The surface this binder covers on its target, a rhodanese-like domain-containing protein from Mollicutes, takes in a helix near the N-terminus, a largely looped stretch further along, and the C-terminal tip. It mixes exposed hydrophobic side chains with acidic ones and accessible backbone.

The target sequence: MKNSIEISNEKFFELLDKGWQVIDVRDKYEYENFEKFLPSLNISYPEVLEDVKKKWPNLDAKLIFVCNHGNRSGLTARYLHKLGYFNVYVLDTGIAGL

The starting binder, an antibody Fv: VH: QVQLQQSGAEVKKPGESLKISCKGSGYNFTKFFIGWVRQMPGKGLEWMGIIYPKISFIRYSPSFQGQVTISADKSISTAYMQWSSLKASDTAMYYCARESQIITVPTPGNPDPNAPIWGQGTMVTVSS VL: DIQMTQSPSTLSASVGDRVTITCRASQSSNGPTAWYQQKPGKAPKLLIYQASTLYSGVPSRFSGSESGTEFTLTISSLQPDDFATYYCQQLVRLRVTFGQGTKLEIK

In silico complex, binder last:
């Protein structure tokens, strides 16, 4: 049985319905000028990596990371897992596949 | 140009079934949610439920769960609402509306890509 | 679900008046908010979406704003065509909620 941080579109909407927070890890230019999902909070990939515990002091934070295709968000989620954040996922298709 | 075209008015008797339609045109049907809204005579707007046609993801308002069925056929860009057994209290105007949580950047050719768009309504009358 | 409490329920005003209609969401969200105008026997017409964006073709006397959980529709100088019922709406986490409506009547 594979356990994966990458989630399907269906799972994404299920978790959203349960109040999970969407974090868009693209840079500000991308967030402002391309398709985006709302509601979301834009925190670029480099910015997340530098300030994780300040942003989410509670390790139980329920987060879904998104980017265009899943690459940066996947790296972000794996980094947070190493820090003890186990309620984090990645939209597998990125915003492009929604 | 973006349009939602609803099926025509219906006059029914209690106990009869009904399926009404909402056909989208002028846009990518699978990129948007379709919501359904009831308005009883002289009353306000009531959300009934929403569907994301790409994956047939459906959410009902608690007040309408089990009372109606929402569906879509994306091959013909059409959403549906069905009753298996109509009641006189189902007499109302029914609207479909296109809504988006995927926000796109306006262009000169599409200045309001994120605006909700409504169908013209389907009047359903159920004689008691 | 998020509740939208709209006030006032009825508003009497004269042509030329500045009028304000308010909706309050029961909890904070970043979801799209819209304002609709509806006349008897007609479908709702979109005025404002995303809280403050004026829909193409809507007169500039209409404006929308937000502050925290409060959303406001303002008509800067009321015209005869503006007597109608107004609704706010929000879409958050796959839920749509309408305010109960404000009937704007001629004084």
């Amino acid at each position: 049985m594979k356990n994966s941080i990458e989630i399907s579109n269906e799972k994404f909407f299920e978790l959203l319905d349960k109040g999970w927070q969407v974090i868009d890890v693209r840079d500000k230019y991308e967030y402002e000028n391309f398709e985006k999902f709302l509601p979301s909070l834009n925190i670029s990939y480099p910015e997340v990596l530098e300030d994780v515990k300040k942003k989410w002091p509670n390790l139980d934070a329920k987060l879904i990371f998104v980017c265009n295709h899943g690459n940066r968000s996947g790296l972000t989620a794996r980094y947070l897992h190493k820090l003890g954040y186990f309620n984090v996922y990645v939209l597998d298709t990125g915003i492009a596949g929604l | 140009q973006v349009q939602l075209q609803q099926s025509g008015a219906e006059v029914k008797k209690p106990g009869e079934s009904l399926k009404i339609s909402c056909k989208g045109s002028g846009y990518n049907f699978t990129k948007f949610f379709i919501g359904w809204v009831r308005q009883m005579p002289g009353k306000g707007l009531e959300w009934m439920g929403i569907i994301y046609p790409k994956i047939s993801f459906i959410r009902y308002s608690p007040s309408f769960q089990g009372q109606v069925t929402i569906s879509a056929d994306k091959s013909i860009s059409t959403a549906y609402m069905q009753w298996s057994s109509l009641k006189a209290s189902d007499t109302a105007m029914y609207y479909c509306a296109r809504e988006s949580q995927i926000i796109t950047v306006p262009t000169p050719g599409n200045p309001d890509p994120n605006a909700p768009i409504w169908g013209q309504g389907t009047m359903v009358t159920v004689s008691s | 679900d998020i509740q939208m409490t709209q006030s006032p329920s009825t508003l009497s005003a004269s042509v030329g008046d500045r009028v304000t209609i308010t909706c309050r969401a029961s909890q904070s969200s970043n979801g799209p908010t819209a304002w609709y105008q509806q006349k008897p026997g007609k479908a709702p017409k979109l005025l404002i979406y995303q809280a403050s964006t004026l829909y193409s073709g809507v007169p500039s006397r209409f404006s929308g704003s937000e502050s925290g959980t409060e959303f406001t529709l303002t008509i800067s100088s009321l015209q005869p065509d503006d007597f109608a019922t107004y609704y706010c709406q929000q879409l958050v986490r796959l839920r749509v909620t309408f305010g109960q409506g404000t009937k704007l009547e001629i004084k």

Nothing here rests on binding measurements; structures and outcomes alike are predicted. Binder residues carry HC or LC for the heavy or light chain, and bare residue names belong to the target. Numbering is sequential along each chain, not an antibody scheme. Each candidate is built on and compared with the reference, the best design so far.

Will LC L94A, at a CDR-L3 leucine that rests against F13, let the binder engage the target more strongly? No, less strongly, by prediction. Alanine keeps no steady contact, and HC I55 loses its touch on F13 too. A methyl group is probably too short to reach the target's helix.

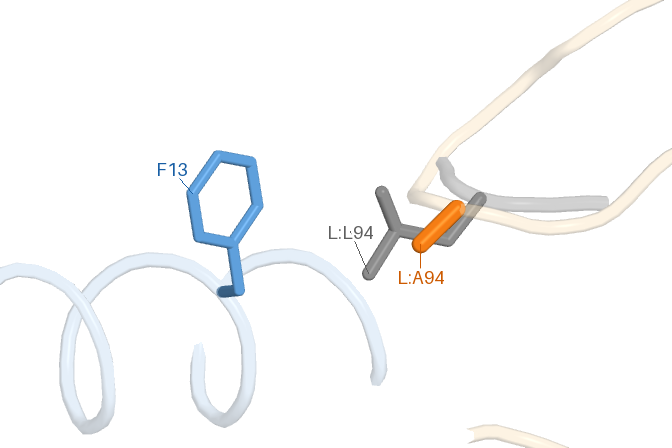
LC L94A beside F13, with the old side chain in gray, the new one in orange and the target's residues in blue. Each close-up shows one of several predicted models, with close polar atoms joined by dashes; the description keeps to bonds found in a majority of the models.

HC V105, in CDR-H3, lies against N33. In which direction does HC V105L shift affinity? Neither; predicted affinity is about unchanged. Leucine meets the same N33, so its extra carbon seems to buy nothing.

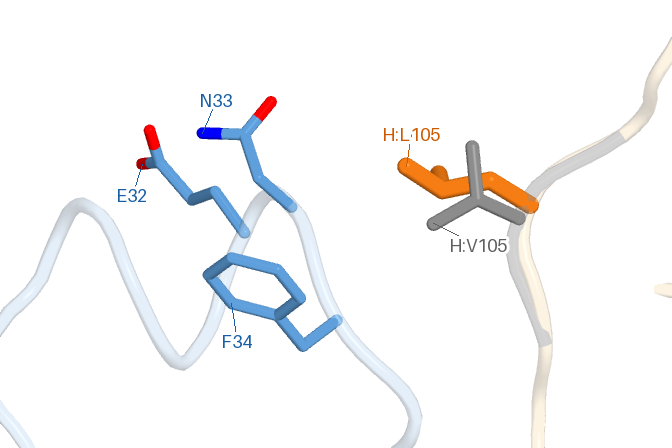
HC V105L with E32, N33 and F34.

In CDR-H2, HC R59 lies against D17 and forms a salt bridge with it. Would HC R59N count as an affinity-maturing change? No, it is predicted to erode affinity sharply. The complex no longer settles into a trustworthy pose, so new contacts cannot be read. Asparagine has neither arginine's reach nor its charge, which suggests that pairing with D17 anchors the binder.

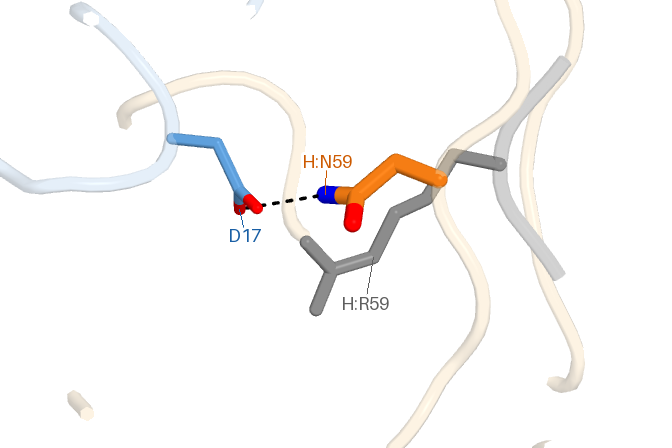
HC R59N with D17.

How does HC V105P, replacing the valine that touches N33, alter the interaction? The modelled interaction is enhanced, and this candidate becomes the reference. Proline touches F34 as well as N33, while HC T104 loses contact with E35. Its compact ring restricts the backbone and may hold the loop in a shape that suits this edge of the site.

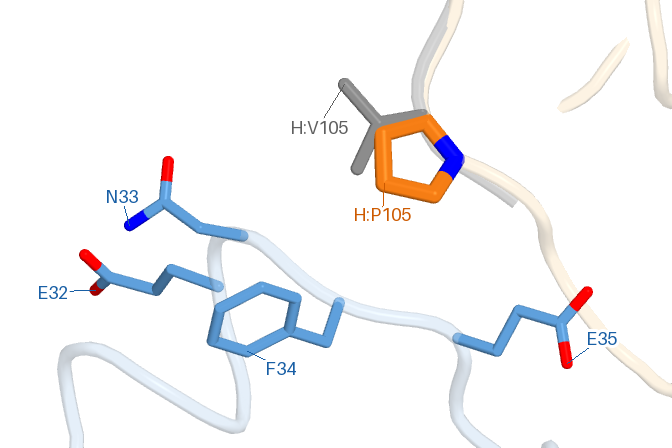
HC V105P with E32, N33, F34 and E35.

HC F57, in CDR-H2, sits against F13 and E14. How is binding affected by HC F57Q? Negatively, the prediction says. Glutamine keeps F13 but loses E14, and LC L94 slips off L16, although HC K31 gains a salt bridge with E35. A flexible polar side chain probably covers the helix less well than a flat aromatic ring.

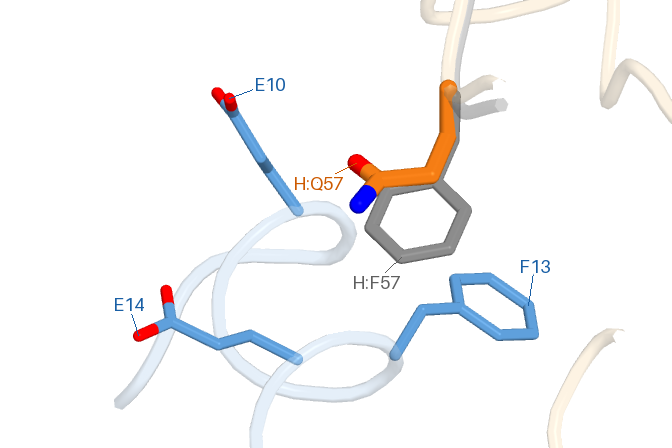
HC F57Q with E10, F13 and E14.

HC K54, also in CDR-H2, hydrogen-bonds to the backbone of G97 and L98 and leans on L98. Will HC K54Y make the binder engage more strongly? No, it is expected to engage less strongly. Tyrosine gives up these contacts and only grazes N9. Neighbouring contacts shuffle, with gains at D17, E35 and F37 and losses at N9 and N33. Lysine's flexible, positive tip probably suits the backbone oxygens at the target's C-terminus better than a rigid ring does.

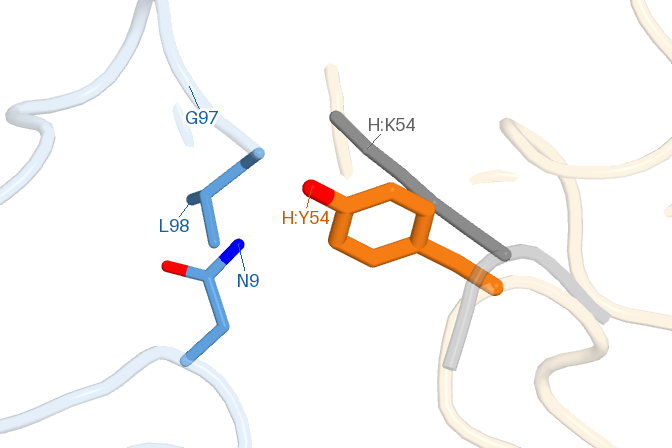
HC K54Y with N9, G97 and L98.

HC D112, in CDR-H3, has no lasting contact with the target. Would HC D112N mature affinity? No, computed affinity stays about flat. Asparagine also stays clear of the target, and although HC Y52 gains contact with L98 and a hydrogen bond to its backbone, no net benefit follows. The charge here appears to matter little.

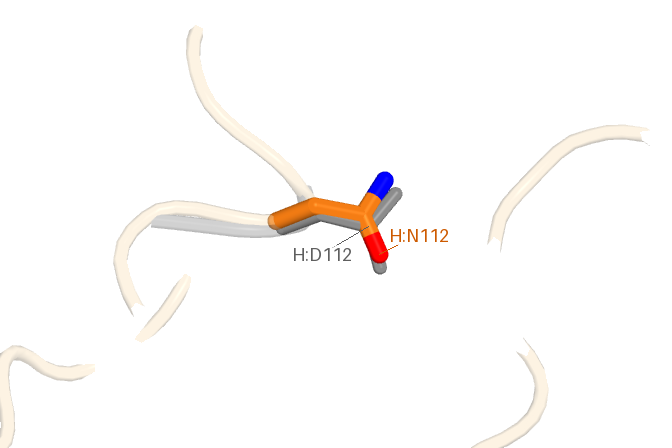
HC D112N, with no target residue close enough to be drawn.

In the reference, LC N30 of CDR-L1 hydrogen-bonds to the backbone of S40. What does LC N30I do to the interaction? It leaves the predicted interaction essentially unaltered. Isoleucine trades the hydrogen bond for contact with P39, while HC K31 forms a salt bridge with E35 and HC T104 touches it again. The gains and the loss may simply cancel.

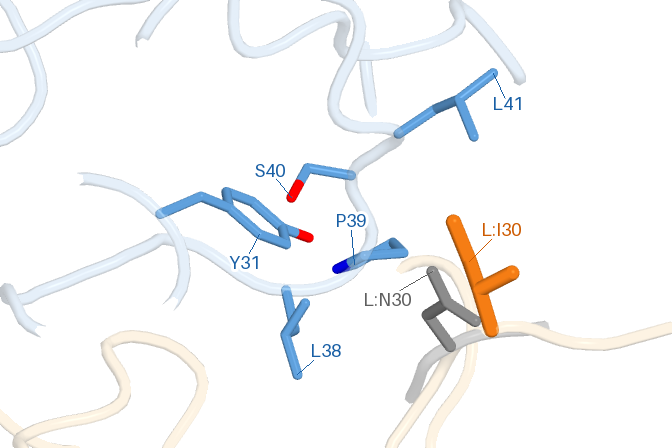
LC N30I with Y31, L38, P39, S40 and L41.

HC Y52, in CDR-H2, presses against F13. How is binding affected by HC Y52I? It isn't, really, in the model. Isoleucine still meets F13, so a hydrophobic side chain may be enough without an aromatic ring. Elsewhere, HC T104 and HC P105 pick up E35, HC K54 lets go of L98, and HC R59 loses its close packing with D17.

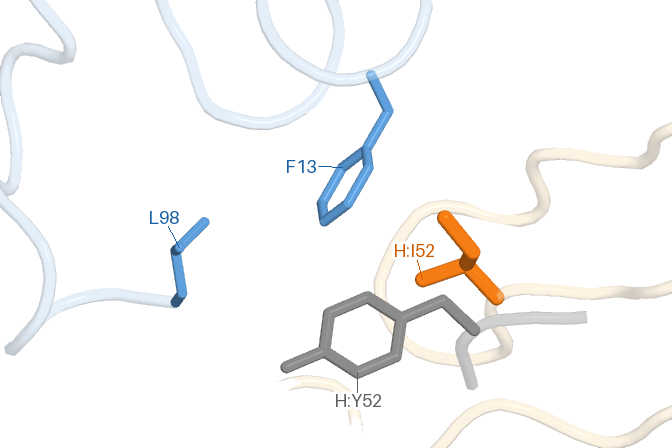
HC Y52I with F13 and L98.

HC I102, in CDR-H3, nestles against E35 and L98. Which way does HC I102Y move affinity? Downward; predicted affinity drops steeply. Tyrosine keeps both contacts and even adds a hydrogen bond to the L98 backbone, while HC K54 stops leaning on L98. These contacts hardly explain so large a fall. The ring may be too bulky for the space, and an extra hydrogen bond is no guarantee of a better fit.

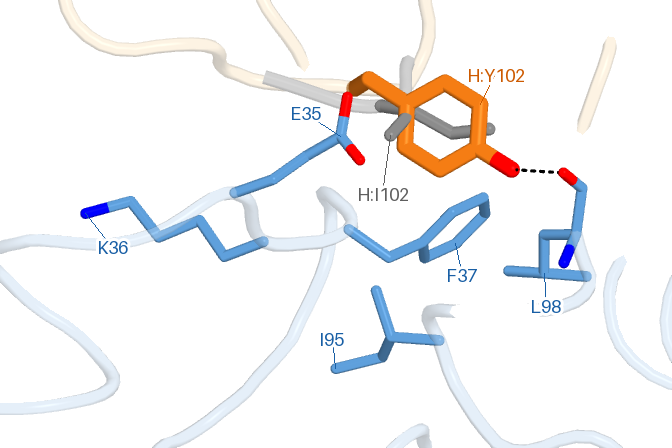
HC I102Y with E35, K36, F37, I95 and L98.

HC I55, in CDR-H2, spans N9, E10 and F13. Will HC I55S let the binder grip more strongly? No, the predicted grip is weaker. Serine merely brushes F13 and reaches neither of the others. Being small and polar, it likely leaves bare a part of the helix that isoleucine covers.

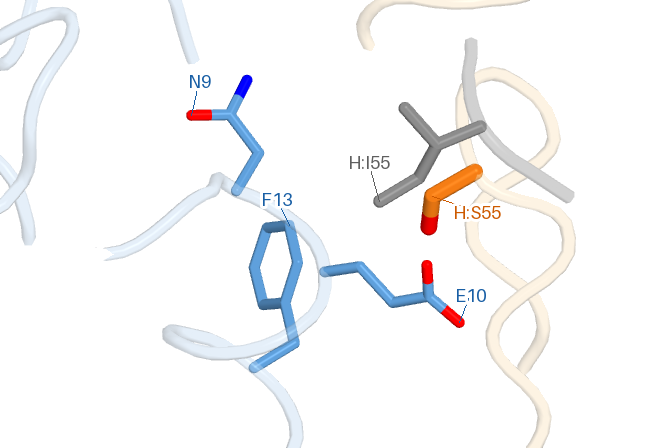
HC I55S with N9, E10 and F13.

HC P105 contacts N33 and F34. Is HC P105F an affinity-maturing change? No, it erodes modelled affinity. Phenylalanine leaves both partners for E35, and HC I102 gains contact with F37. With valine and leucine about equal here and proline ahead, compactness and loop shape seem to count for more than hydrophobic bulk.

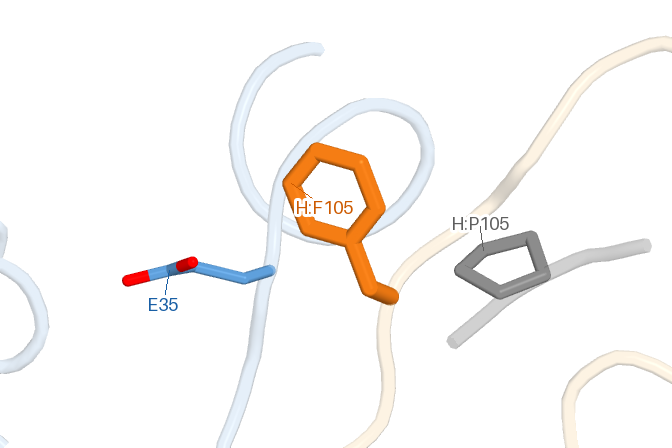
HC P105F with E35, the old binder laid onto the new pose.

How does LC N30L, at the asparagine bonded to the S40 backbone, alter the interaction? The computed interaction stays much the same. Leucine lies along P39, S40 and L41, and HC T104 regains E35. As with isoleucine, hydrophobic contact appears to stand in for the hydrogen bond without surpassing it.

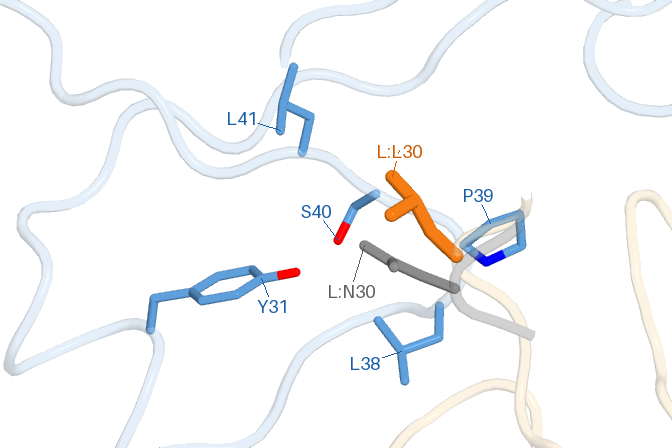
LC N30L with Y31, L38, P39, S40 and L41.

LC V96, in CDR-L3, makes no steady contact with the target. How is binding affected by LC V96S? Positively, by prediction, and the edit joins HC V105P in the reference. Serine makes no steady contact either, so the contacts do not explain the gain. One possibility is an indirect effect on the loop carrying LC R93, LC L94 and LC R95.

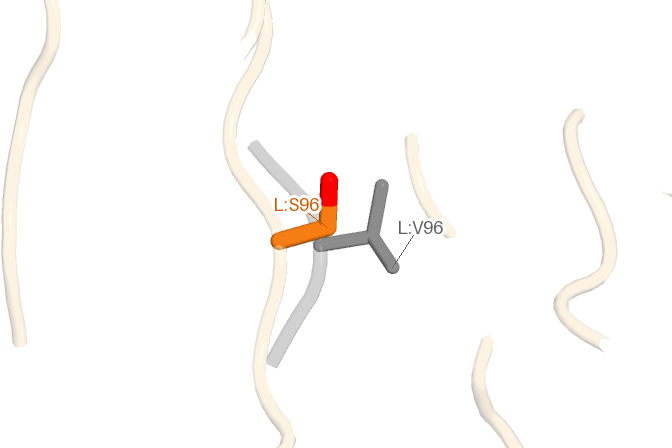
LC V96S, with no target residue near enough to be drawn.

LC R93, in that same loop, lies against L16 and G19. Where does LC R93V send affinity? Downward; affinity is expected to drop. Valine keeps L16 and adds F37 and P39, but loses G19, while HC K54 loses its packing and hydrogen bond with L98. Arginine's length, or its positive charge near an acidic helix, may be worth more than the added hydrophobic contact.

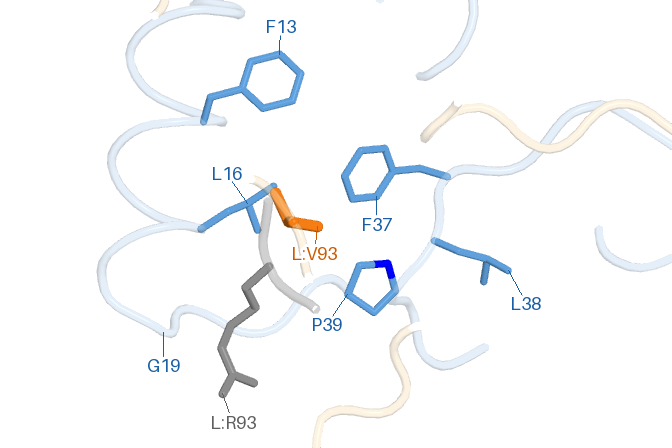
LC R93V with F13, L16, G19, F37, L38 and P39.

HC I103, in CDR-H3, makes a backbone-to-backbone hydrogen bond with K36 and rests against K36 and L38. Will HC I103V let the binder engage more strongly? No, about as strongly, the model suggests. Valine preserves all of this, though LC N30 loses its hold on P39 and S40. Both side chains are beta-branched and favor an extended backbone, which probably matters more than the missing carbon.

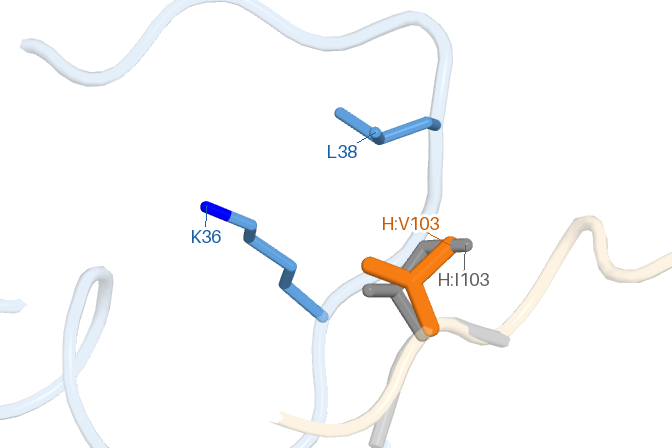
HC I103V with K36 and L38.

LC L94 now touches both F13 and L16. Would LC L94V mature affinity? Yes, it matures predicted affinity, and the edit is kept. Valine sits against L16 and D17, leaving F13. HC Q101 gains a hydrogen bond to the L38 backbone and HC T104 one to E35, while LC N30 loses its bond to S40. Valine may let the binder seat better than leucine does while still reaching the helix, which alanine failed to do in an earlier background.

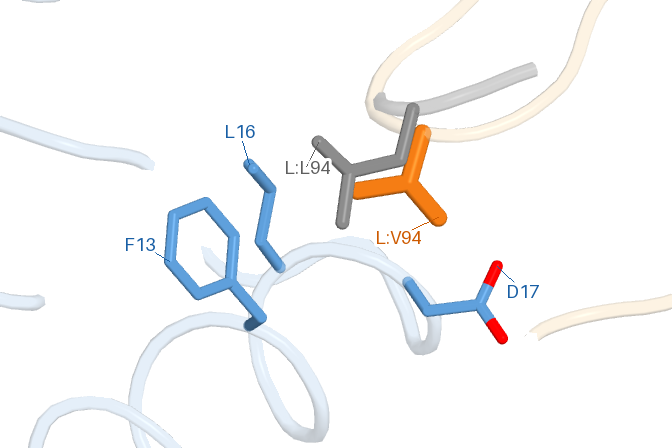
LC L94V with F13, L16 and D17.

The best design overall is therefore HC V105P + LC V96S + LC L94V. Its predicted binding is far better than that of the start, and its interface is modelled with confidence.

Its sequence: VH: QVQLQQSGAEVKKPGESLKISCKGSGYNFTKFFIGWVRQMPGKGLEWMGIIYPKISFIRYSPSFQGQVTISADKSISTAYMQWSSLKASDTAMYYCARESQIITPPTPGNPDPNAPIWGQGTMVTVSS VL: DIQMTQSPSTLSASVGDRVTITCRASQSSNGPTAWYQQKPGKAPKLLIYQASTLYSGVPSRFSGSESGTEFTLTISSLQPDDFATYYCQQLVRVRSTFGQGTKLEIK

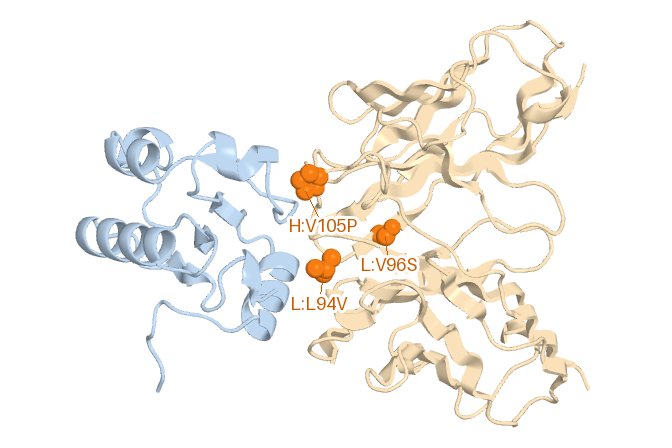
The whole final complex, with the target in pale blue, the binder in pale orange and the side chains that differ from the start as orange spheres.

So what does this target want from a binder? On the helix, the predictions favor hydrophobic cover around F13, supplied by HC F33, HC Y52, HC I55 and HC F57, with isoleucine an acceptable substitute for HC Y52. They favor positive charge at D17, where HC R59 and LC R95 form salt bridges, along with valine at LC 94 and a long arginine at LC 93 beside L16. At the C-terminal tip, they favor lysine at HC 54 to reach backbone oxygens.

Along the target's loop, they favor backbone pairing of HC Q101 with L38 and HC I103 with K36, isoleucine at HC 102, isoleucine or valine at HC 103, and proline at HC 105 against F34. Away from direct contact, serine is preferred to valine at LC 96, while LC 30 and HC 112 tolerate the replacements tried.

Above all, the predictions warn against losing the arginine at HC 59 or putting tyrosine at HC 102. They also disfavor the aromatic rings tried at HC 54 and HC 105, the polar replacements at HC 55 and HC 57, valine at LC 93, and shrinking LC 94 all the way to alanine.